The starting design, a 119-residue nanobody, sat with all three CDR loops against a largely helical face of its target, the insertion element IS150 protein InsJ-like helix-turn-helix domain-containing protein from Lactobacillales.

Target sequence: MAKYSFELKLKLVHDYLSGQGSIWFLAKKYGVKTNSQIEKWINAYKELGEEGLLRSRKNKNYSIQFKLDAIELYLTTELYYQEVANCLKINNPSLIAYWLKTYRKLGVDGLSKQKGRPPTMT

Starting nanobody: QVQLVESGGGLVQPGGSLRLSCAASGSDSIFLYMGWYRQAPGEQRESVASMSSVGRTKYADSVKGRFTISRDNAKNTVALQMNSLKPEDTAVYYCHAADVEDDKKVRYWGQGTQVTVSS

The two are predicted to dock like this:
């Protein structure tokens, strides 16, 4: 996972919003590996302002109830993972996919565990 | 193939009650969510009520206190008890089920049952 500074992200997003170039052009200008990273930064900035570009938001501890709310919103609507993440101010939509997979396999008990630890099966 | 079949719709006077029922066939697994949507002529389809496989419920504000959703997981059925019906509840009501297969959302719809609340 490539790491980019807050200052770089902020300059890039401001350039984009002020019309200084396409996403492809700005990726080349700032040395960003993928256009999808820039799209995520722009979306996070529009939803959360500068705080959406802070790296520490990726490590939020989410309650079981919050994870269930995200799963419920995803399953009961037409929204894609990114749209659910936007509604609930989650900056990593892949967490919702992980919670859903874990919930389907292990039920609510699986949601008490942090991402990255293998599920314990008995 | 999964099929959802609704029943229990009809014509009722304001203040009356109806019970909608929906049976799912073609799947042995318990759906993560089952629920009801409705669509009036010229309107968008809207969520009415949903219930998870473990009993978590959600209701549209317009039906809270009047409608009650229930499930029988062993029979893969969902029901909607509709009390104190109003003319604005007139719509086609659709059974809905949702689950995940191969890390992707899957959603199923019934054909709908008409509910008409009229004097």
């Amino acid at each position: 996972m490539a790491k980019y500074s807050f200052e770089l992200k902020l300059k890039l997003v401001h350039d984009y919003l002020s019309g200084q170039g396409s996403i492809w052009f700005l990726a080349k200008k700032y040395g960003v590996k993928t256009n999808s990273q820039i799209e995520k930064w722009i979306n996070a900035y529009k939803e959360l302002g500068e705080e959406g570009l802070l790296r520490s938001r990726k490590n939020k501890n989410y309650s079981i109830q919050f994870k269930l709310d995200a799963i419920e919103l995803y399953l009961t609507t037409e929204l894609y993972y990114q749209e659910v993440a936007n509604c609930l101010k989650i900056n990593n939509p892949s967490l919702i996919a992980y919670w859903l997979k874990t919930y389907r396999k292990l039920g609510v008990d699986g949601l008490s565990k942090q991402k990255g630890r293998p599920p314990t099966m008995t | 193939q999964v099929q959802l079949v609704e029943s229990g719709g009809g014509l009722v006077q304001p203040g009356g009650s109806l019970r909608l029922s929906c049976a799912a066939s073609g799947s042995d697994s318990i759906f993560l969510y089952m629920g009801w949507y409705r669509q009036a002529p010229g309107e968008q389809r809207e969520s009415v009520a949903s219930m998870s496989s473990v009993g978590r419920t959600k209701y549209a504000d317009s039906v809270k206190g009047r409608f009650t959703i229930s499930r029988d997981n062993a029979k893969n059925t969902v029901a909607l008890q509709m009390n104190s019906l109003k003319p604005e509840d007139t719509a086609v009501y659709y059974c809905h089920a949702a689950d995940v297969e191969d890390d992707k959302k899957v959603r199923y719809w019934g054909q709908g049952t008409q509910v008409t609340v009229s004097s």

All structures and binding outcomes here were computed, not measured. Numbering runs sequentially along each chain, and residues are the binder's unless marked as the target's.

L32, Y33 and A98 gathered around target L75, while K105 and framework Y37 hydrogen-bonded to the nearby target backbone. Salt bridges joined R56 to target D69 and E72, D99 to target R104, and R107 to target E78.

My read on the prediction for S29T/V100T/K105R was no real difference from the start. T29 still grazed target R104, which lost its contact with position 100 and its hydrogen bond to the I30 backbone. R105 kept lysine's hydrogen bonds and added contact with target E78, while D103 settled against target K101. Gains and losses may have cancelled, and the start remained the running best.

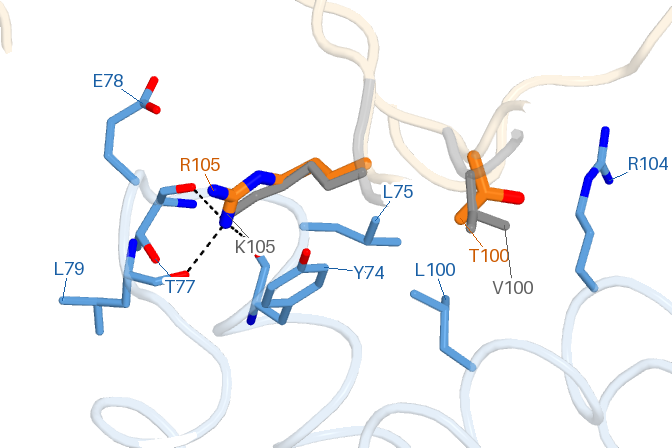
K105R and V100T, old side chains gray and new orange, with target residues including Y74, E78 and R104 in blue. Only one of the repeated predictions is pictured each time, with dashes for its possible hydrogen bonds; only those that persist from model to model count as bonds in the text.

For Y33N/V100E/K105H, predicted association was strongly disfavored relative to the running best. No reliable pose emerged, but histidine was probably too short to replace K105's hydrogen bonds to the backbone of target Y74, T77 and L79, and glutamate put a charge where valine had met target L100.

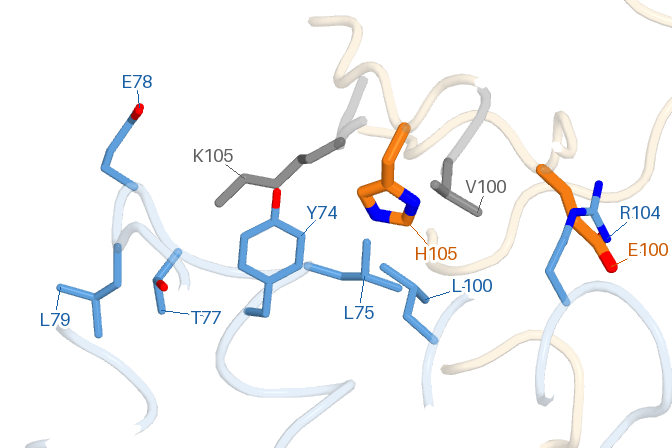
K105H and V100E, overlaid on the earlier pose, with target Y74, T77, L79 and L100.

The modelled consequence of L32D/Y33S/D99Q was a loss in binding, with an uncertain pose. L32 had rested against target L75, Y103 and R104, where burying aspartate should be costly. Removing the Y33 ring and the charge that paired with target R104 could also have hurt.

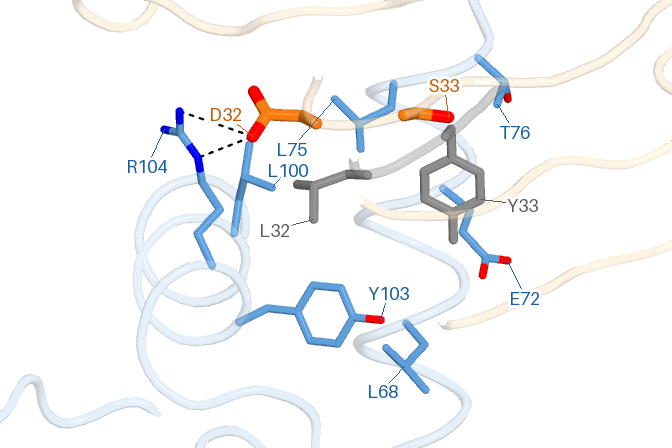
L32D and Y33S with target E72, L75, Y103 and R104.

The bottom line on S50R/S52R/R107E was poorer predicted binding. Its placement was unresolved, but two serines at the margin had become bulky cations, and the salt bridge from R107 to target E78 had presumably turned into repulsion.

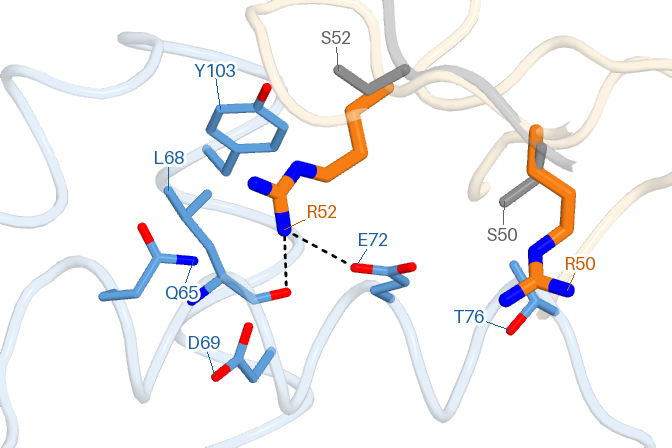
S52R and S50R with target D69, E72 and Y103.

With S29F/I30T/R107S, the binder was expected to bind less avidly, and it found no dependable pose. Position 29 had been peripheral and I30 had bonded through its backbone, so I suspected serine's inability to replace R107 against target T77 and E78.

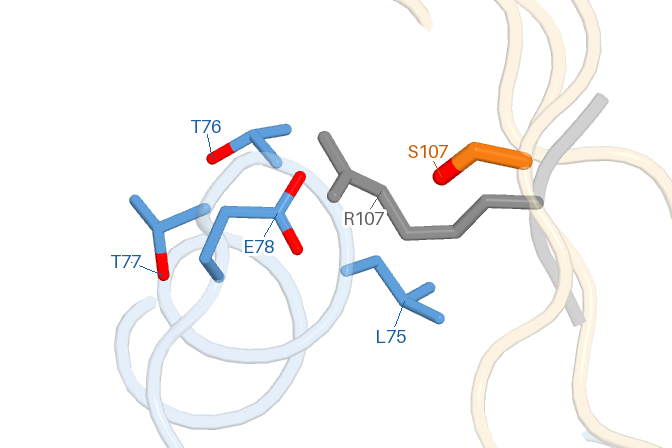
R107S with target T77 and E78.

I read S29L/A98P/D99Y as a predicted loss in affinity. Tyrosine could not keep the salt bridge to target R104, and proline may have distorted CDR3 where A98 had touched target L75, though the model was too uncertain to show this.

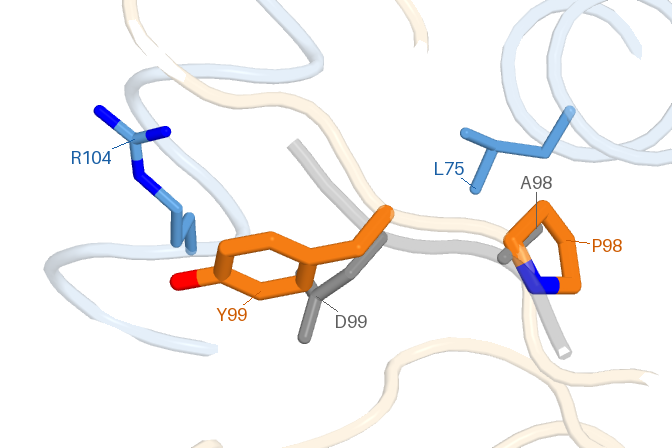
D99Y and A98P with target L75 and R104.

For the binder carrying R56F/A98V/D99F, computed association fell far below the running best, with no credible placement. The phenylalanines removed the charges that had paired with target D69, E72 and R104, plausibly leaving those residues against greasy rings.

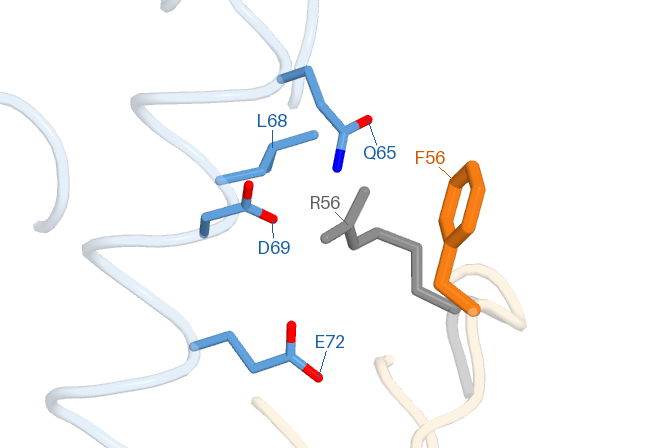
R56F, overlaid on the earlier pose, with target L68, D69 and E72.

S29T alone made no real difference to predicted complex formation. Threonine, like serine, only brushed target R104, and R107 slipped off target T77 at no evident cost.

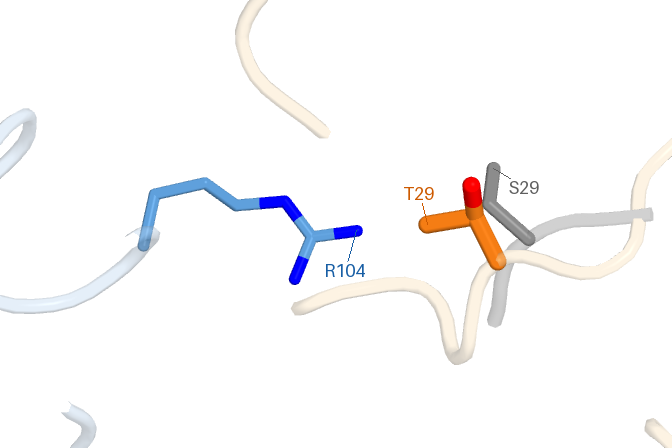
S29T with target R104.

L32Q/V54M/V100I came down to poorer modelled binding and an unreliable pose. Glutamine brought a polar amide to leucine's largely hydrophobic site, my leading suspect, although extra bulk at 54 and 100 might have crowded target Y103 and L100.

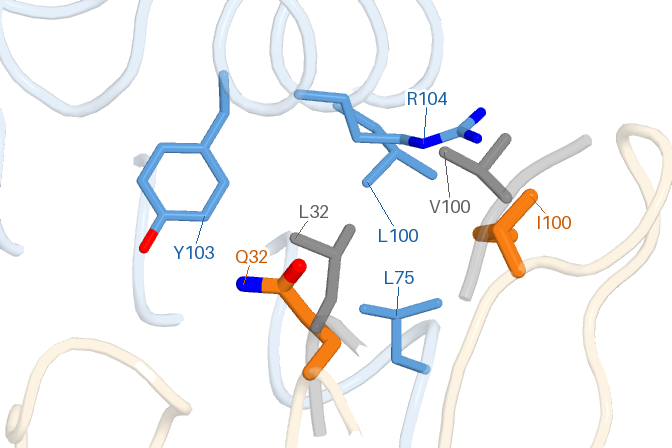
V100I and L32Q with target L75, L100, Y103 and R104.

With Y33W/K58R/K105G, the nanobody was predicted to hold the target less tightly. The geometry was unsettled, but glycine had no side chain to donate lysine's hydrogen bonds, and tryptophan may have overfilled tyrosine's place beside target E72, L75 and T76.

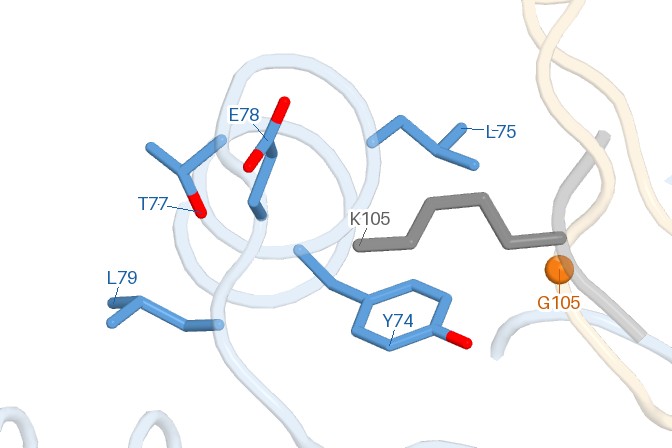
K105G with target Y74, T77 and L79.

My reading of R56L/V100Y/K105L was a large loss in predicted affinity. Without a trustworthy pose I could not judge the tyrosine, but leucines could supply neither R56's salt bridges nor K105's side-chain hydrogen bonds.

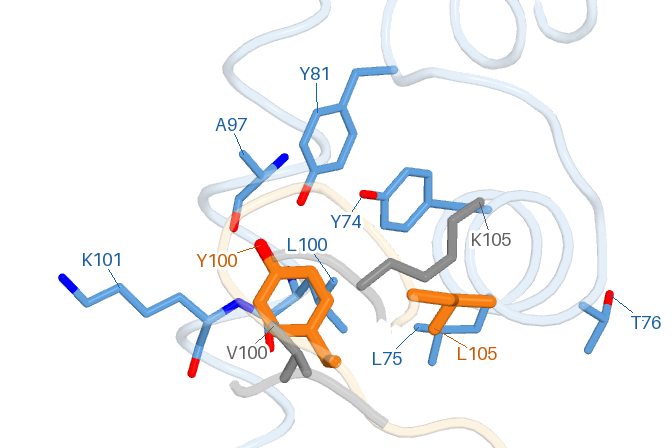
K105L and V100Y, overlaid on the earlier pose, with target Y74, L75, Y81 and L100.

For L32W/A98I/R107I, modelled association was disfavored and the placement doubtful. Enlarging two residues that both touched target L75 may have crowded it, while isoleucine at 107 gave up the salt bridge to target E78.

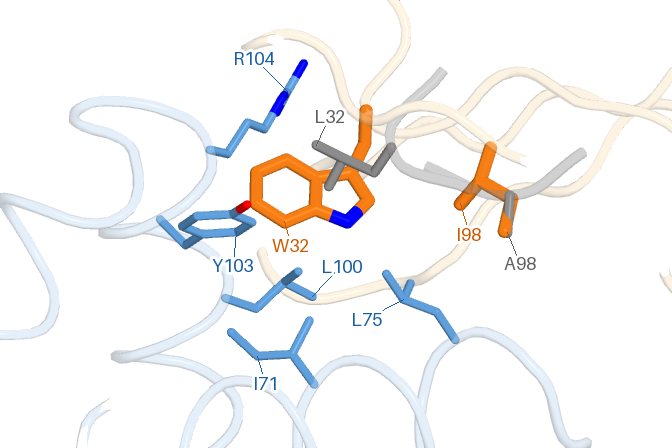
L32W and A98I with target I71, L75 and Y103.

The computed consequence of S29T/Y33V/D103E was a large gain in binding, and this design became the running best. V33 kept contact with target L75 and T76 but left target E72. Where D103 had hardly reached the target, the longer E103 formed a salt bridge with target K101 and a backbone hydrogen bond to target Y81. R107 also gained a hydrogen bond to the backbone of target T77. Since T29 stayed peripheral and had been neutral alone, the gain probably came from Y33V, D103E or both.

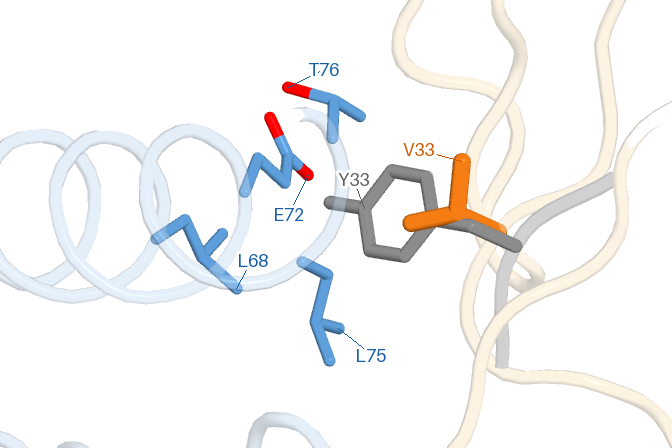
Y33V with target E72, L75 and T76.

The verdict on L32I, made on this new background, was poorer predicted binding. Isoleucine touched target L75, Y103 and R104 just as leucine had, so the contacts did not explain the loss. Branching nearer the backbone may have fitted less well.

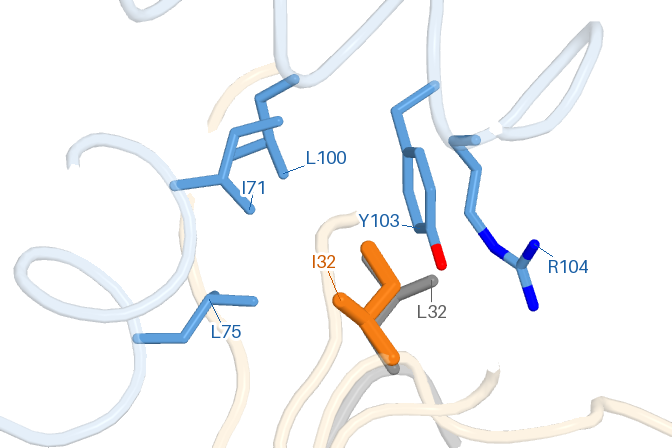
L32I with target L75, Y103 and R104.

With T29P/L32M/S53I, the binder was expected to bind far less avidly than the running best, and no convincing pose appeared. Proline could have bent CDR1, methionine disturbed leucine's fit, or isoleucine crowded target Y103, which serine had only skimmed.

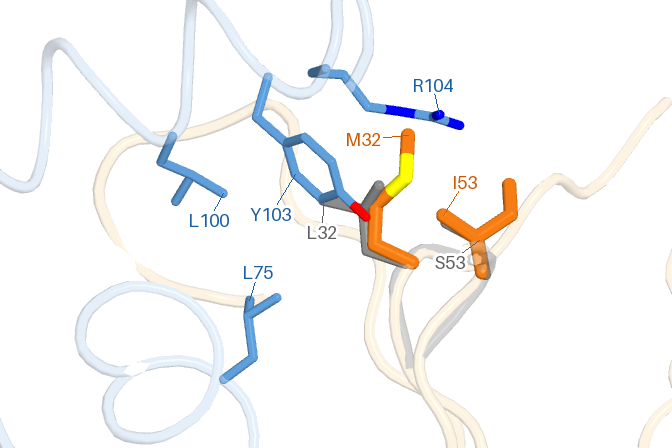
L32M and S53I, overlaid on the earlier pose, with target L75, Y103 and R104.

I read K105W as a large predicted loss in affinity, and here the substitution stood alone. Lysine had lain along target Y74 and L75 while bonding to the backbone of target Y74, T77 and L79. The new pose was indeterminate, but a rigid indole probably could not copy an arrangement suited to a slender, cationic hydrogen-bond donor.

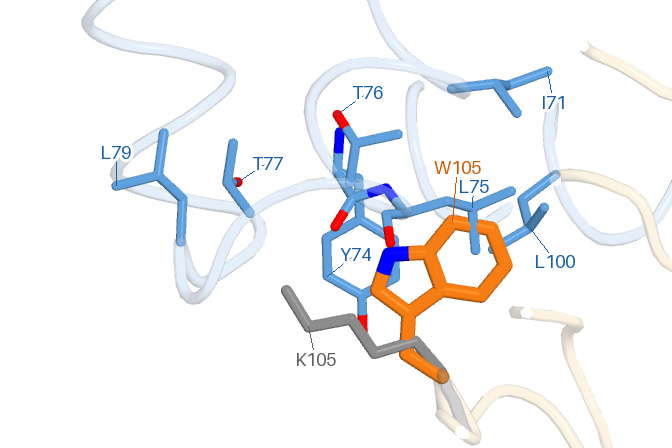
K105W, overlaid on the earlier pose, with target Y74, L75, T77 and L79.

For the binder carrying S53D, predicted association was favored over the running best, and the substitution was kept. Serine's glancing contact with target Y103 became packing and a hydrogen bond, plausibly because a carboxylate is a good acceptor for the tyrosine hydroxyl. That apparently outweighed losing the hydrogen bond between the I30 backbone and target R104.

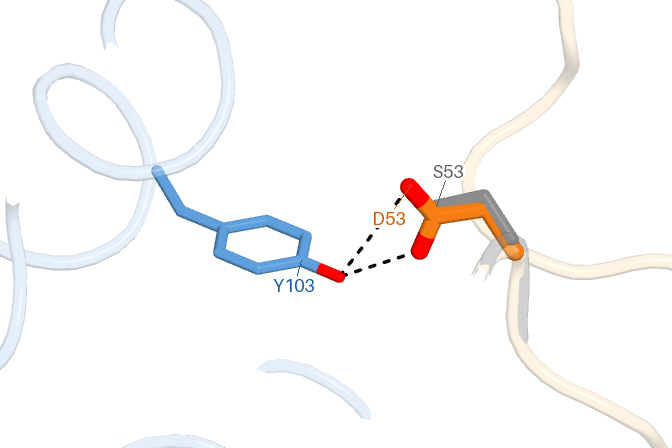
S53D with target Y103.

The best design overall therefore carried S29T/Y33V/S53D/D103E. It was predicted to bind far better than the start, with moderate confidence in the interface, where T29 now hydrogen-bonded to target R104.

Final nanobody: QVQLVESGGGLVQPGGSLRLSCAASGSDTIFLVMGWYRQAPGEQRESVASMSDVGRTKYADSVKGRFTISRDNAKNTVALQMNSLKPEDTAVYYCHAADVEDEKKVRYWGQGTQVTVSS

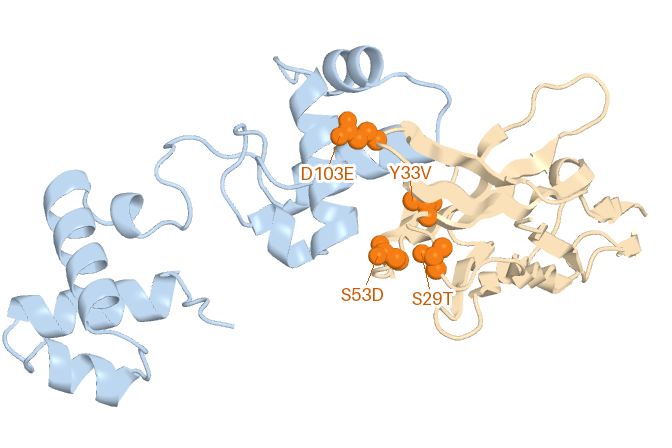
The whole final complex, target pale blue and binder pale orange, with side chains that differ from the start as orange spheres.

The predictions favored a compact hydrophobic center, with L32, V33 and A98 around target L75 and V100 against target L100. Position 105 called for a long, positive donor to the backbone of target Y74, T77 and L79, with lysine serving and arginine apparently tolerated. Y37, never varied, held the backbone of target T76.

Around that center, they favored complementary polar groups: arginine at 56 for target D69 and E72 and at 107 for target E78, and acidic residues at 99 for target R104, at 103 for target K101 and at 53 for target Y103.

The clearest things to avoid were tryptophan at 105 and even the modest change to isoleucine at 32. Removing salt bridges, or making the center bulkier or strongly polar, also went with weaker predicted binding, though those changes were only seen in combinations.